Scientist: The target is cytidine deaminase from a Candidatus Saccharibacteria bacterium. Its site mixes greasy helix and strand side chains with lysines and polar backbone groups. How does a minibinder cover the former while leaving the latter with partners or water?

The target sequence is MTQDNVFIAPLKKLAKASKAQLGGVACFVLKNGAIISSGLNHNPTGKPMEMLVDGKLVSRPEVVHAEVAAIQAATANGVDLADATLLLTMSPCIKCAQQIVKTDIARVHYLYEWWDKAGLDTLRAANVKVKKVRQEK

The starting binder is MSESKKENKELIEIILEIAEIVLEFAIKKGKLSADEEVSKSFYRNAARALMSSFYSFDKEEVEKDMEKNFKKFKKKIKKLK

Predicted structure:
Amino acid sequence: MTQDNVFIAPLKKLAKASKAQLGGVACFVLKNGAIISSGLNHNPTGKPMEMLVDGKLVSRPEVVHAEVAAIQAATANGVDLADATLLLTMSPCIKCAQQIVKTDIARVHYLYEWWDKAGLDTLRAANVKVKKVRQEK
Amino acid sequence: MSESKKENKELIEIILEIAEIVLEFAIKKGKLSADEEVSKSFYRNAARALMSSFYSFDKEEVEKDMEKNFKKFKKKIKKLK
């Protein structure tokens, strides 16, 4: 049984370190009560996270999402993701959900829900358990 | 210190604080021994897991920072029992 509540404040603390103007997103990968990987949305090129398109800020295409960063790091280090829980500040978009379902990750818990529910629907269809975490004050 | 190096230093500090919080919790819940070698190993493993997706850090500097922070933190660990 994961103990998500102890990780909420640390997760938010990590998310605040993001350089994204559109919002920092952080991910812990949890297994057996331990953090076994983590990720933060970032631009690996060192360029800004956003660009202007028709006067609107949009994420640059090379930006790596928090959950993808955490999964890629775990894979590169040979970390076993079976029965792991992702704890995210923001629920995943459909593209990130498609990456998650390719792993043996069992659960995705999130603090805030993304407006496009296609990511959560993708996880549910693949029998990945999803949960919005209740935050304590 | 350059802006990039300052930003890395701040992120390392945040990560090491998170590792301390996780270690303290594990000890308080009785899931981990407060023994110095056991708790130091847990702390270092947590910090490395937290840093695993950030490849711009100087590994030697990070290991030195972990050692310094753990020396300060181990006094707090003794008080948990």
């Amino acid at each position: 049984m994961t103990q998500d509540n102890v990780f909420i404040a640390p997760l938010k603390k990590l998310a605040k370190a993001s350089k994204a103007q559109l919002g920092g997103v952080a991910c812990f990968v949890l297994k057996n009560g331990a953090i076994i990987s983590s990720g933060l949305n970032h631009n690996p090129t060192g360029k800004p996270m956003e660009m202007l398109v028709d006067g609107k800020l949009v994420s640059r295409p090379e930006v790596v999402h928090a959950e993808v960063a955490a999964i890629q790091a775990a894979t590169a280090n040979g970390v076993d993701l079976a029965d792991a829980t992702l704890l995210l500040t923001m629920s995943p978009c459909i593209k990130c959900a498609q990456q998650i379902v390719k792993t043996d990750i069992a659960r995705v818990h999130y603090l805030y829900e993304w407006w496009d529910k296609a990511g959560l629907d993708t996880l549910r269809a693949a029998n990945v358990k999803v949960k919005k975490v209740r935050q304590e004050k | 210190m350059s802006e990039s190096k300052k930003e890395n230093k701040e992120l390392i500090e945040i990560i090491l604080e998170i590792a301390e919080i996780v270690l303290e919790f594990a000890i308080k819940k009785g899931k981990l021994s407060a023994d110095e070698e056991v708790s130091k190993s847990f702390y270092r493993n947590a910090a490395r897991a937290l840093m695993s997706s950030f490849y711009s850090f100087d590994k030697e500097e990070v290991e030195k920072d972990m050692e310094k922070n753990f020396k300060k933190f181990k006094k707090k660990i003794k008080k948990l029992k």

Colleague: Every structure and outcome we discuss is computed, and none is measured. At the start, the binder's first helix lies along target V6, F7, P10, K13 and L14. The end of its second helix and the following loop meet the target strand from I35 to L40. We compare each variant with the template, meaning the best design so far.

Scientist: What does I18L/L50M do to the binder?

Colleague: It ranks far worse. In the first helix, L18 keeps target P10 and L14 and adds K13, which binder E17 stops packing against. In the second, M50 retains target F28 and I35. The contacts largely survive, so they don't explain the drop, and neither mutation can be singled out.

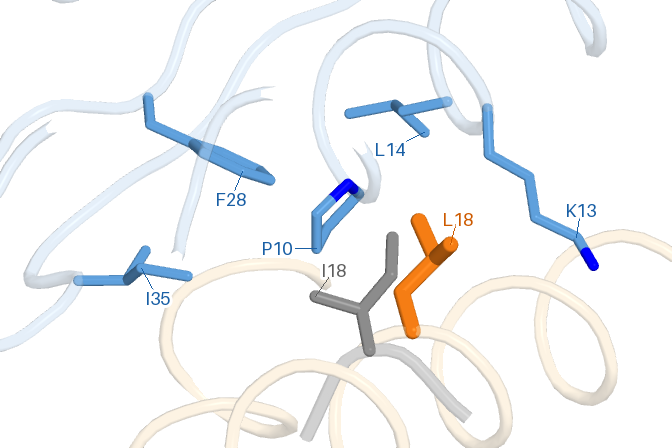
I18L near target P10, K13 and L14, with the old side chain gray, the new one orange and target residues blue. Throughout, dashed lines are the polar contacts of just the one model drawn; the text counts only contacts that most of the models share.

Scientist: And A26M, in the first helix?

Colleague: Predicted affinity increases, and M26 enters the template. The alanine has no lasting contact, whereas methionine just reaches target V6 and G33. Its longer, flexible side chain may cover a little more nonpolar surface at the rim.

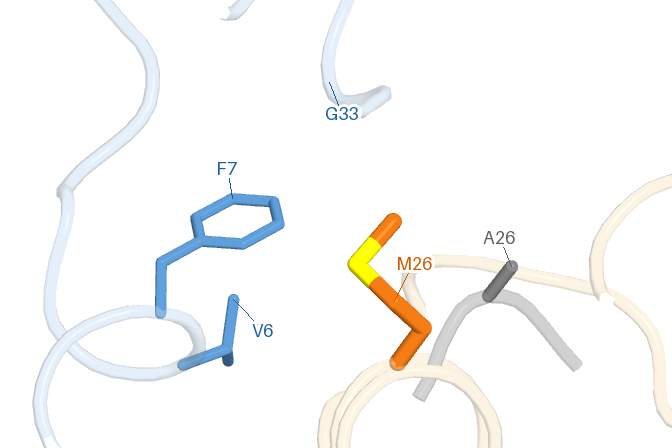
A26M beside target V6, F7 and G33.

Scientist: How does L50R fare?

Colleague: The predicted effect is strongly negative. Leucine rests against target F28 and I35, with its backbone hydrogen-bonded to S38. The variant cannot be placed reliably, so its contacts are unknown, but burying a charge on that greasy patch is probably costly.

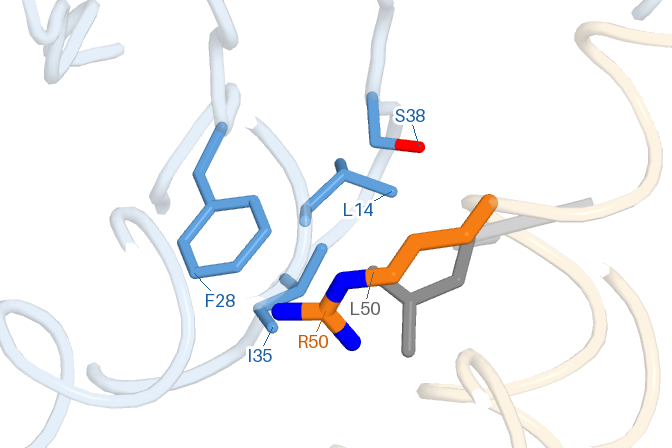
L50R laid onto the earlier design's pose, with target L14, F28, I35 and S38.

Scientist: What about I14Q/A49D?

Colleague: It ranks far worse, with no dependable binding geometry. In the template, binder I14 lies against target K13 and A17, while binder A49 meets target I35 and I36 and shares a backbone hydrogen bond with S38. Both mutations put polar groups where nonpolar ones pack, and either could be responsible.

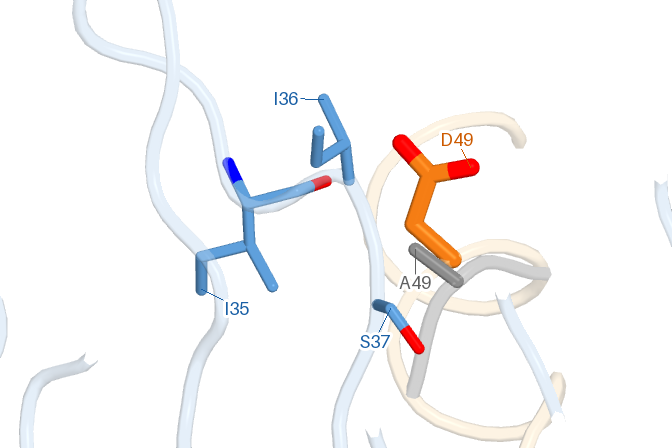
A49D with target I35, I36 and S37.

Scientist: What happens with F25M/S53W?

Colleague: The pair ranks better, and both are carried forward. In the binder loop, serine's hydrogen bond to the target S38 backbone gives way to a tryptophan spanning target S38, G39, L40, H42 and A69, while binder F54 leaves L40. M25 keeps target V6, though it and binder I21 lose P10. The broad indole ring is a plausible source of the gain, but this pair alone can't establish that.

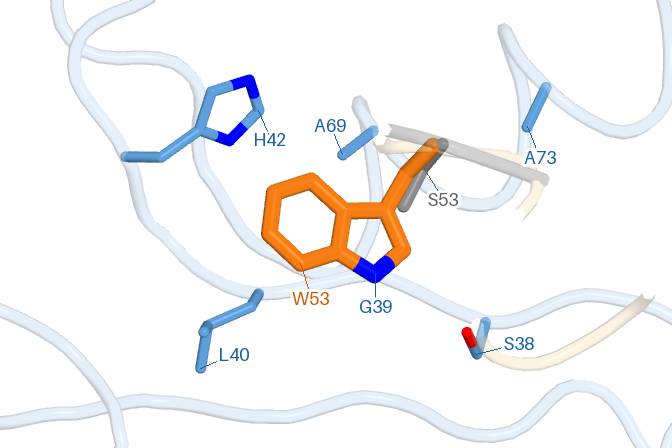
S53W among target S38, G39, L40, H42 and A69.

Scientist: And I18W/F42N?

Colleague: Predicted affinity decreases sharply, and the binder's placement becomes uncertain. Binder I18 normally fits against target P10, K13 and L14, while F42, in the second helix, grazes target G33 and A34. Tryptophan may be too bulky between the helices, though losing the phenylalanine could also matter.

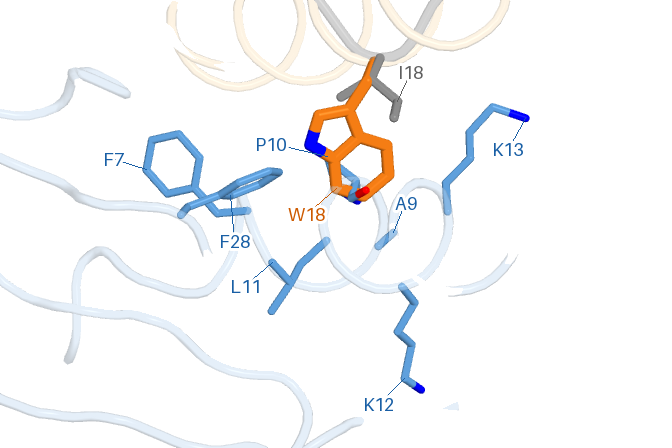
I18W laid onto the earlier design's pose, near target F7, P10, K13 and F28.

Scientist: Where does E17A/L50K land?

Colleague: It ranks far worse, and no trustworthy complex emerges. Alanine cannot form the salt bridge that binder E17 makes with target K13, and lysine brings a charge to the position facing target F28 and I35. That echoes L50R, although here the two costs can't be separated.

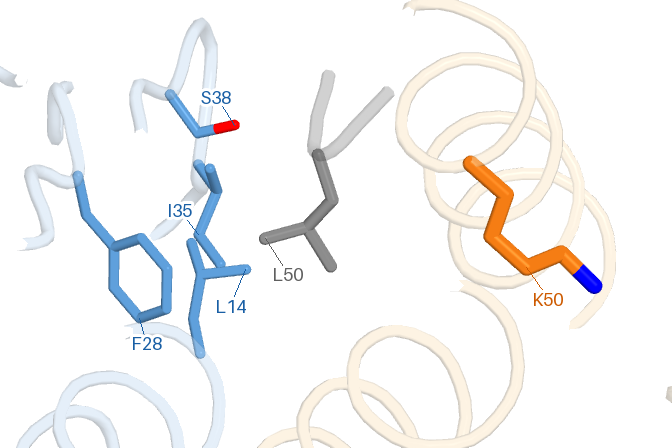
L50K laid onto the earlier design's pose, with target L14, F28, I35 and S38.

Scientist: What is expected of I18T/W53A?

Colleague: It is expected to hurt. The smaller, more polar T18 holds target P10 but loses K13 and L14. A53 gives up target L40, H42 and A69 while picking up L14. New hydrogen bonds from binder S52 and A53 to target S38 apparently don't make up for the lost packing.

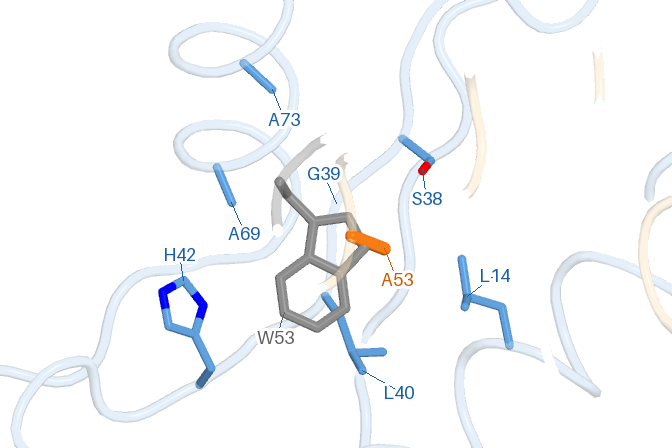
W53A with target L14, S38, L40, H42 and A69.

Scientist: How about A49G by itself?

Colleague: The predicted effect is negative. Glycine keeps the backbone hydrogen bonds to target S38 but loses contact with I35 and I36. This suggests that alanine's single methyl group does useful packing. Glycine's flexibility may also loosen the end of the second helix.

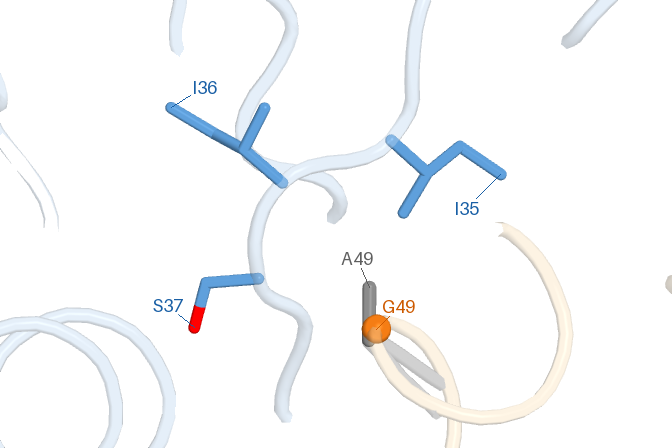
A49G beside target I35, I36 and S37.

Scientist: And combined, as M25Y/A49G?

Colleague: That ranks far worse. G49 again loses target I35 and I36, and now one hydrogen bond to S38 as well. Y25 contacts target V6 as methionine does, but binder K29 loses it. Since the drop exceeds that of A49G alone, tyrosine seems to add a cost in this combination.

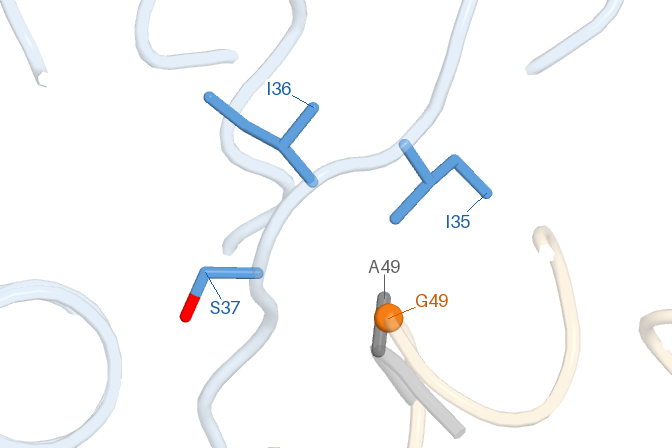
A49G in the paired variant, with target I35, I36 and S37.

Scientist: What comes of E17V/I18T?

Colleague: A large decrease in predicted affinity. V17 only brushes target K13, with no salt bridge, and T18 again keeps just P10. Binder I21 also shifts from target K13 to P10. The lysine thus loses both its charge partner and most of the packing along its hydrocarbon stem, which may explain the result.

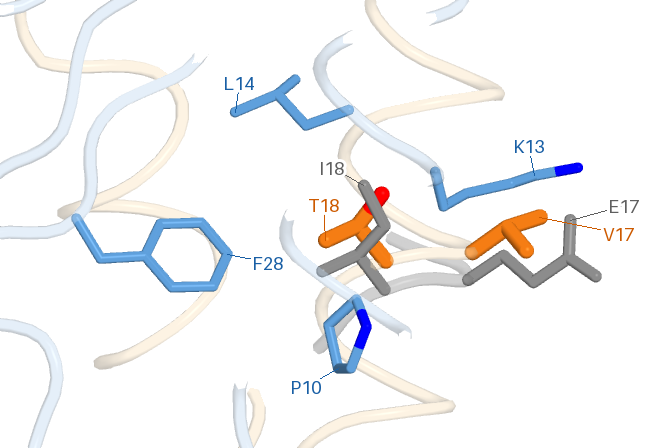
E17V and I18T near target P10, K13 and L14.

Scientist: How does V22T/L50F compare?

Colleague: It ranks far worse. In the first helix, T22 keeps target F7 but loses P10, and brings a hydroxyl to a nonpolar spot. F50 still meets target F28 and I35 and adds packing against S38, so its contacts reveal no obvious fault. The ring might fit less well, but its share is unresolved.

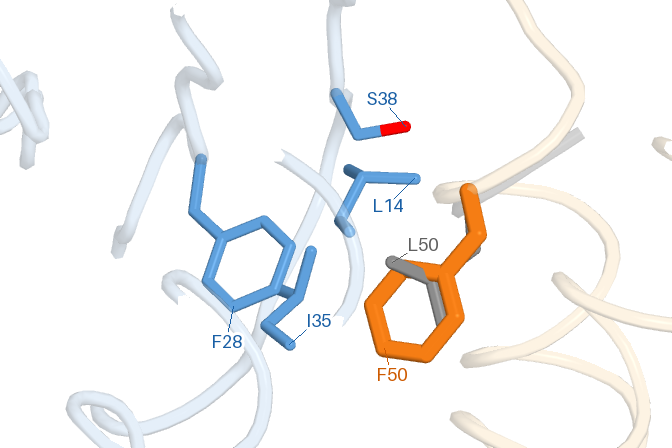
L50F with target L14, F28, I35 and S38.

Scientist: And I18V/V22I?

Colleague: Predicted affinity is essentially unchanged, so the template stays. V18 retains target P10, K13 and L14, while I22 keeps F7 and P10 and extends to F28 and I35. Both remain nonpolar and beta-branched, and the carbon gained at one position may offset the carbon lost at the other.

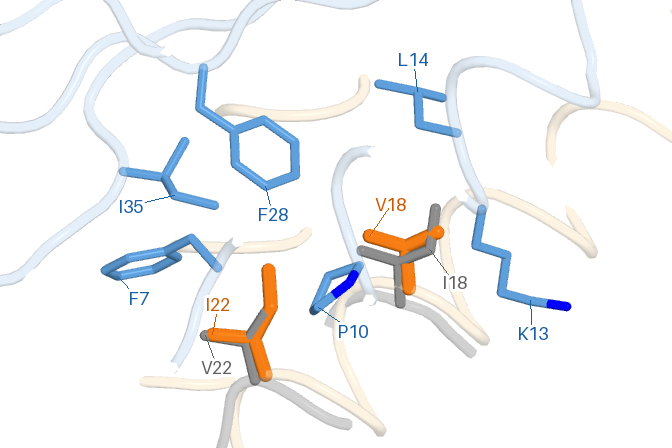
I18V and V22I with target F7, P10, K13, L14, F28 and I35.

Scientist: What about E7K/L11H, early in the first helix?

Colleague: The pair is expected to hurt. Reversing the charge removes binder E7's salt bridge to target K19, leaving K7 in glancing contact with target G46. H11 forms a hydrogen bond to the backbone of target A17, a residue leucine only skims. That bond may be a poor exchange for the charge pair.

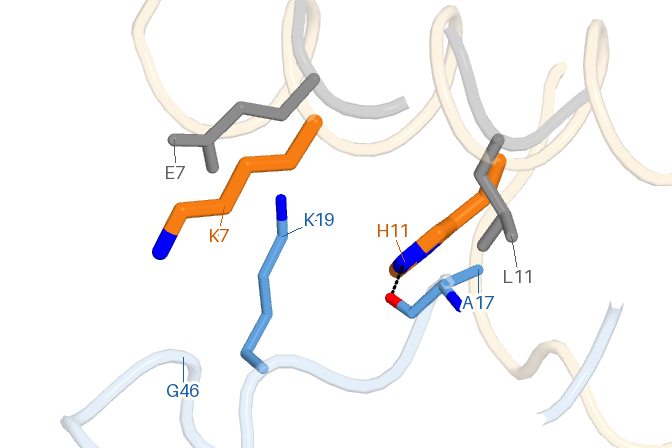
E7K and L11H with target A17, K19 and G46.

Scientist: What does M25E/K81Q do?

Colleague: Its predicted effect is positive, and both mutations join the template. E25 touches target V6 more lightly than methionine, and binder K29 loses V6. Position 81, at the binder's tail, has no stable target contact before or after. The contacts don't explain the gain, though both mutations make the binder more negative, which might contribute.

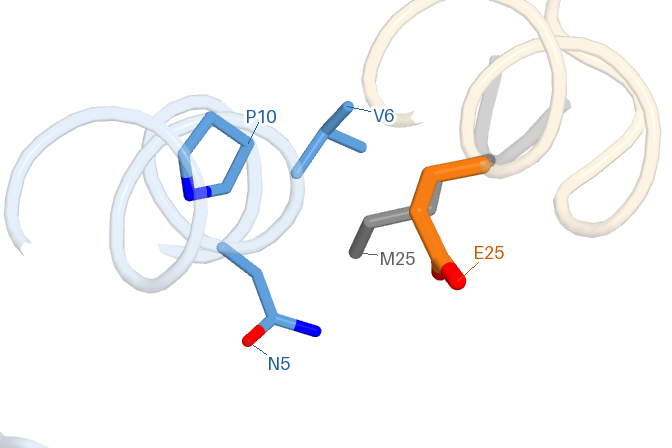
M25E near target N5, V6 and P10.

Scientist: And W53A alone?

Colleague: It ranks far worse. Alanine stays by target S38 and G39 but cannot reach L40, H42 or A69. The binder gains hydrogen bonds to target S38 and contacts with L14, apparently too little to compensate. This isolates position 53 and supports the idea that the large ring's coverage matters.

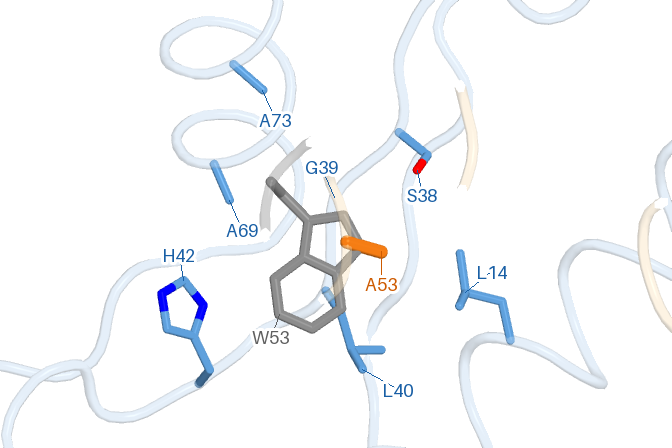
W53A as a single mutation, with target L14, S38, G39, L40, H42 and A69.

Scientist: How about I18V/W53A?

Colleague: Predicted affinity decreases. V18 keeps its target partners and adds F28, but A53 makes only faint contact with target S38, G39 and A73. Binder A49 also loses its backbone-to-backbone bond with target S38. The drop is milder than with W53A alone, so valine may soften it in this setting.

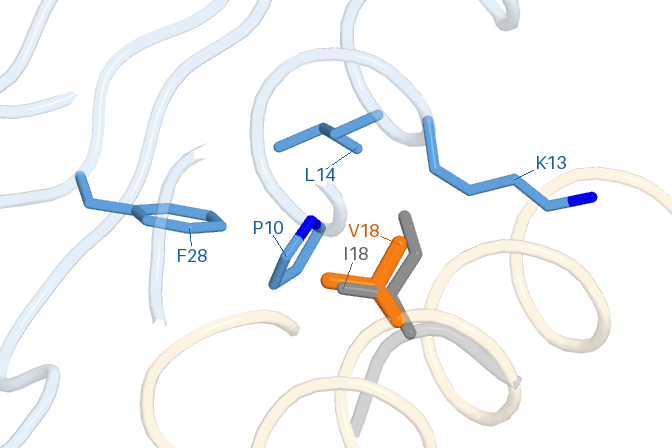
I18V with target P10, K13, L14 and F28.

Scientist: What is the outcome for V22L/L80E?

Colleague: It ranks worse. L22 adds target V6 and I35 to F7 and P10, while position 80, in the third helix, has no steady partner on the target either way. Elsewhere, binder E7 loses its salt bridge to target K19, and binder A49 its backbone-to-backbone bond with target S38. Leucine may shift the binder, or glutamate may disturb its fold.

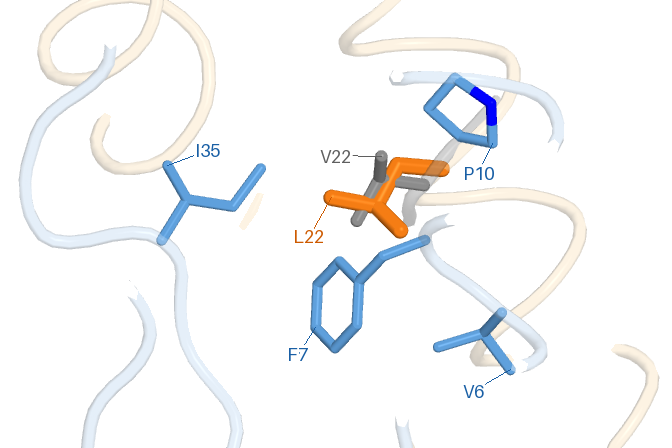
V22L beside target V6, F7, P10 and I35.

Scientist: Which design is best overall?

Colleague: The one carrying F25E/A26M/S53W/K81Q relative to the start. It ranks far better than the starting binder, and its interface is predicted with confidence.

Its sequence is MSESKKENKELIEIILEIAEIVLEEMIKKGKLSADEEVSKSFYRNAARALMSWFYSFDKEEVEKDMEKNFKKFKKKIKKLQ

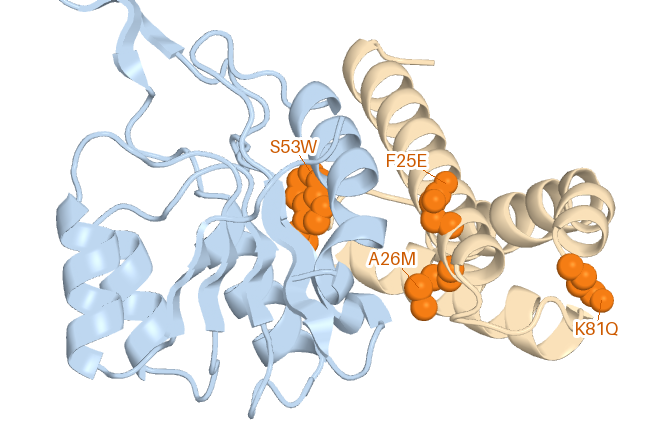
The whole final complex, with the target pale blue, the binder pale orange and side chains that differ from the start as orange spheres.

Scientist: So what does this target want from a binder?

Colleague: Along the target strand, the predictions favor alanine at binder position 49 against I35 and I36, and leucine at 50 against F28 and I35, both with backbone hydrogen bonds to S38. They also favor tryptophan at 53, spreading over target S38 to L40, H42 and A69. Single mutations support all three choices.

Along the target helix, the evidence comes mostly from paired mutations. It points to compact, branched, nonpolar side chains at binder 18 and 22, flanked by glutamates at 7 and 17 that pair with target K19 and K13. At the rim, methionine at binder 26 is favored beside target V6, and position 25 needn't be hydrophobic.

The predictions argue against a positive charge at binder 50, glycine at 49 and alanine at 53. Less directly, they disfavor polar side chains at 18 and 22, a bulky ring at 18, and breaking either salt bridge. Extra contacts alone are no guarantee of higher predicted affinity.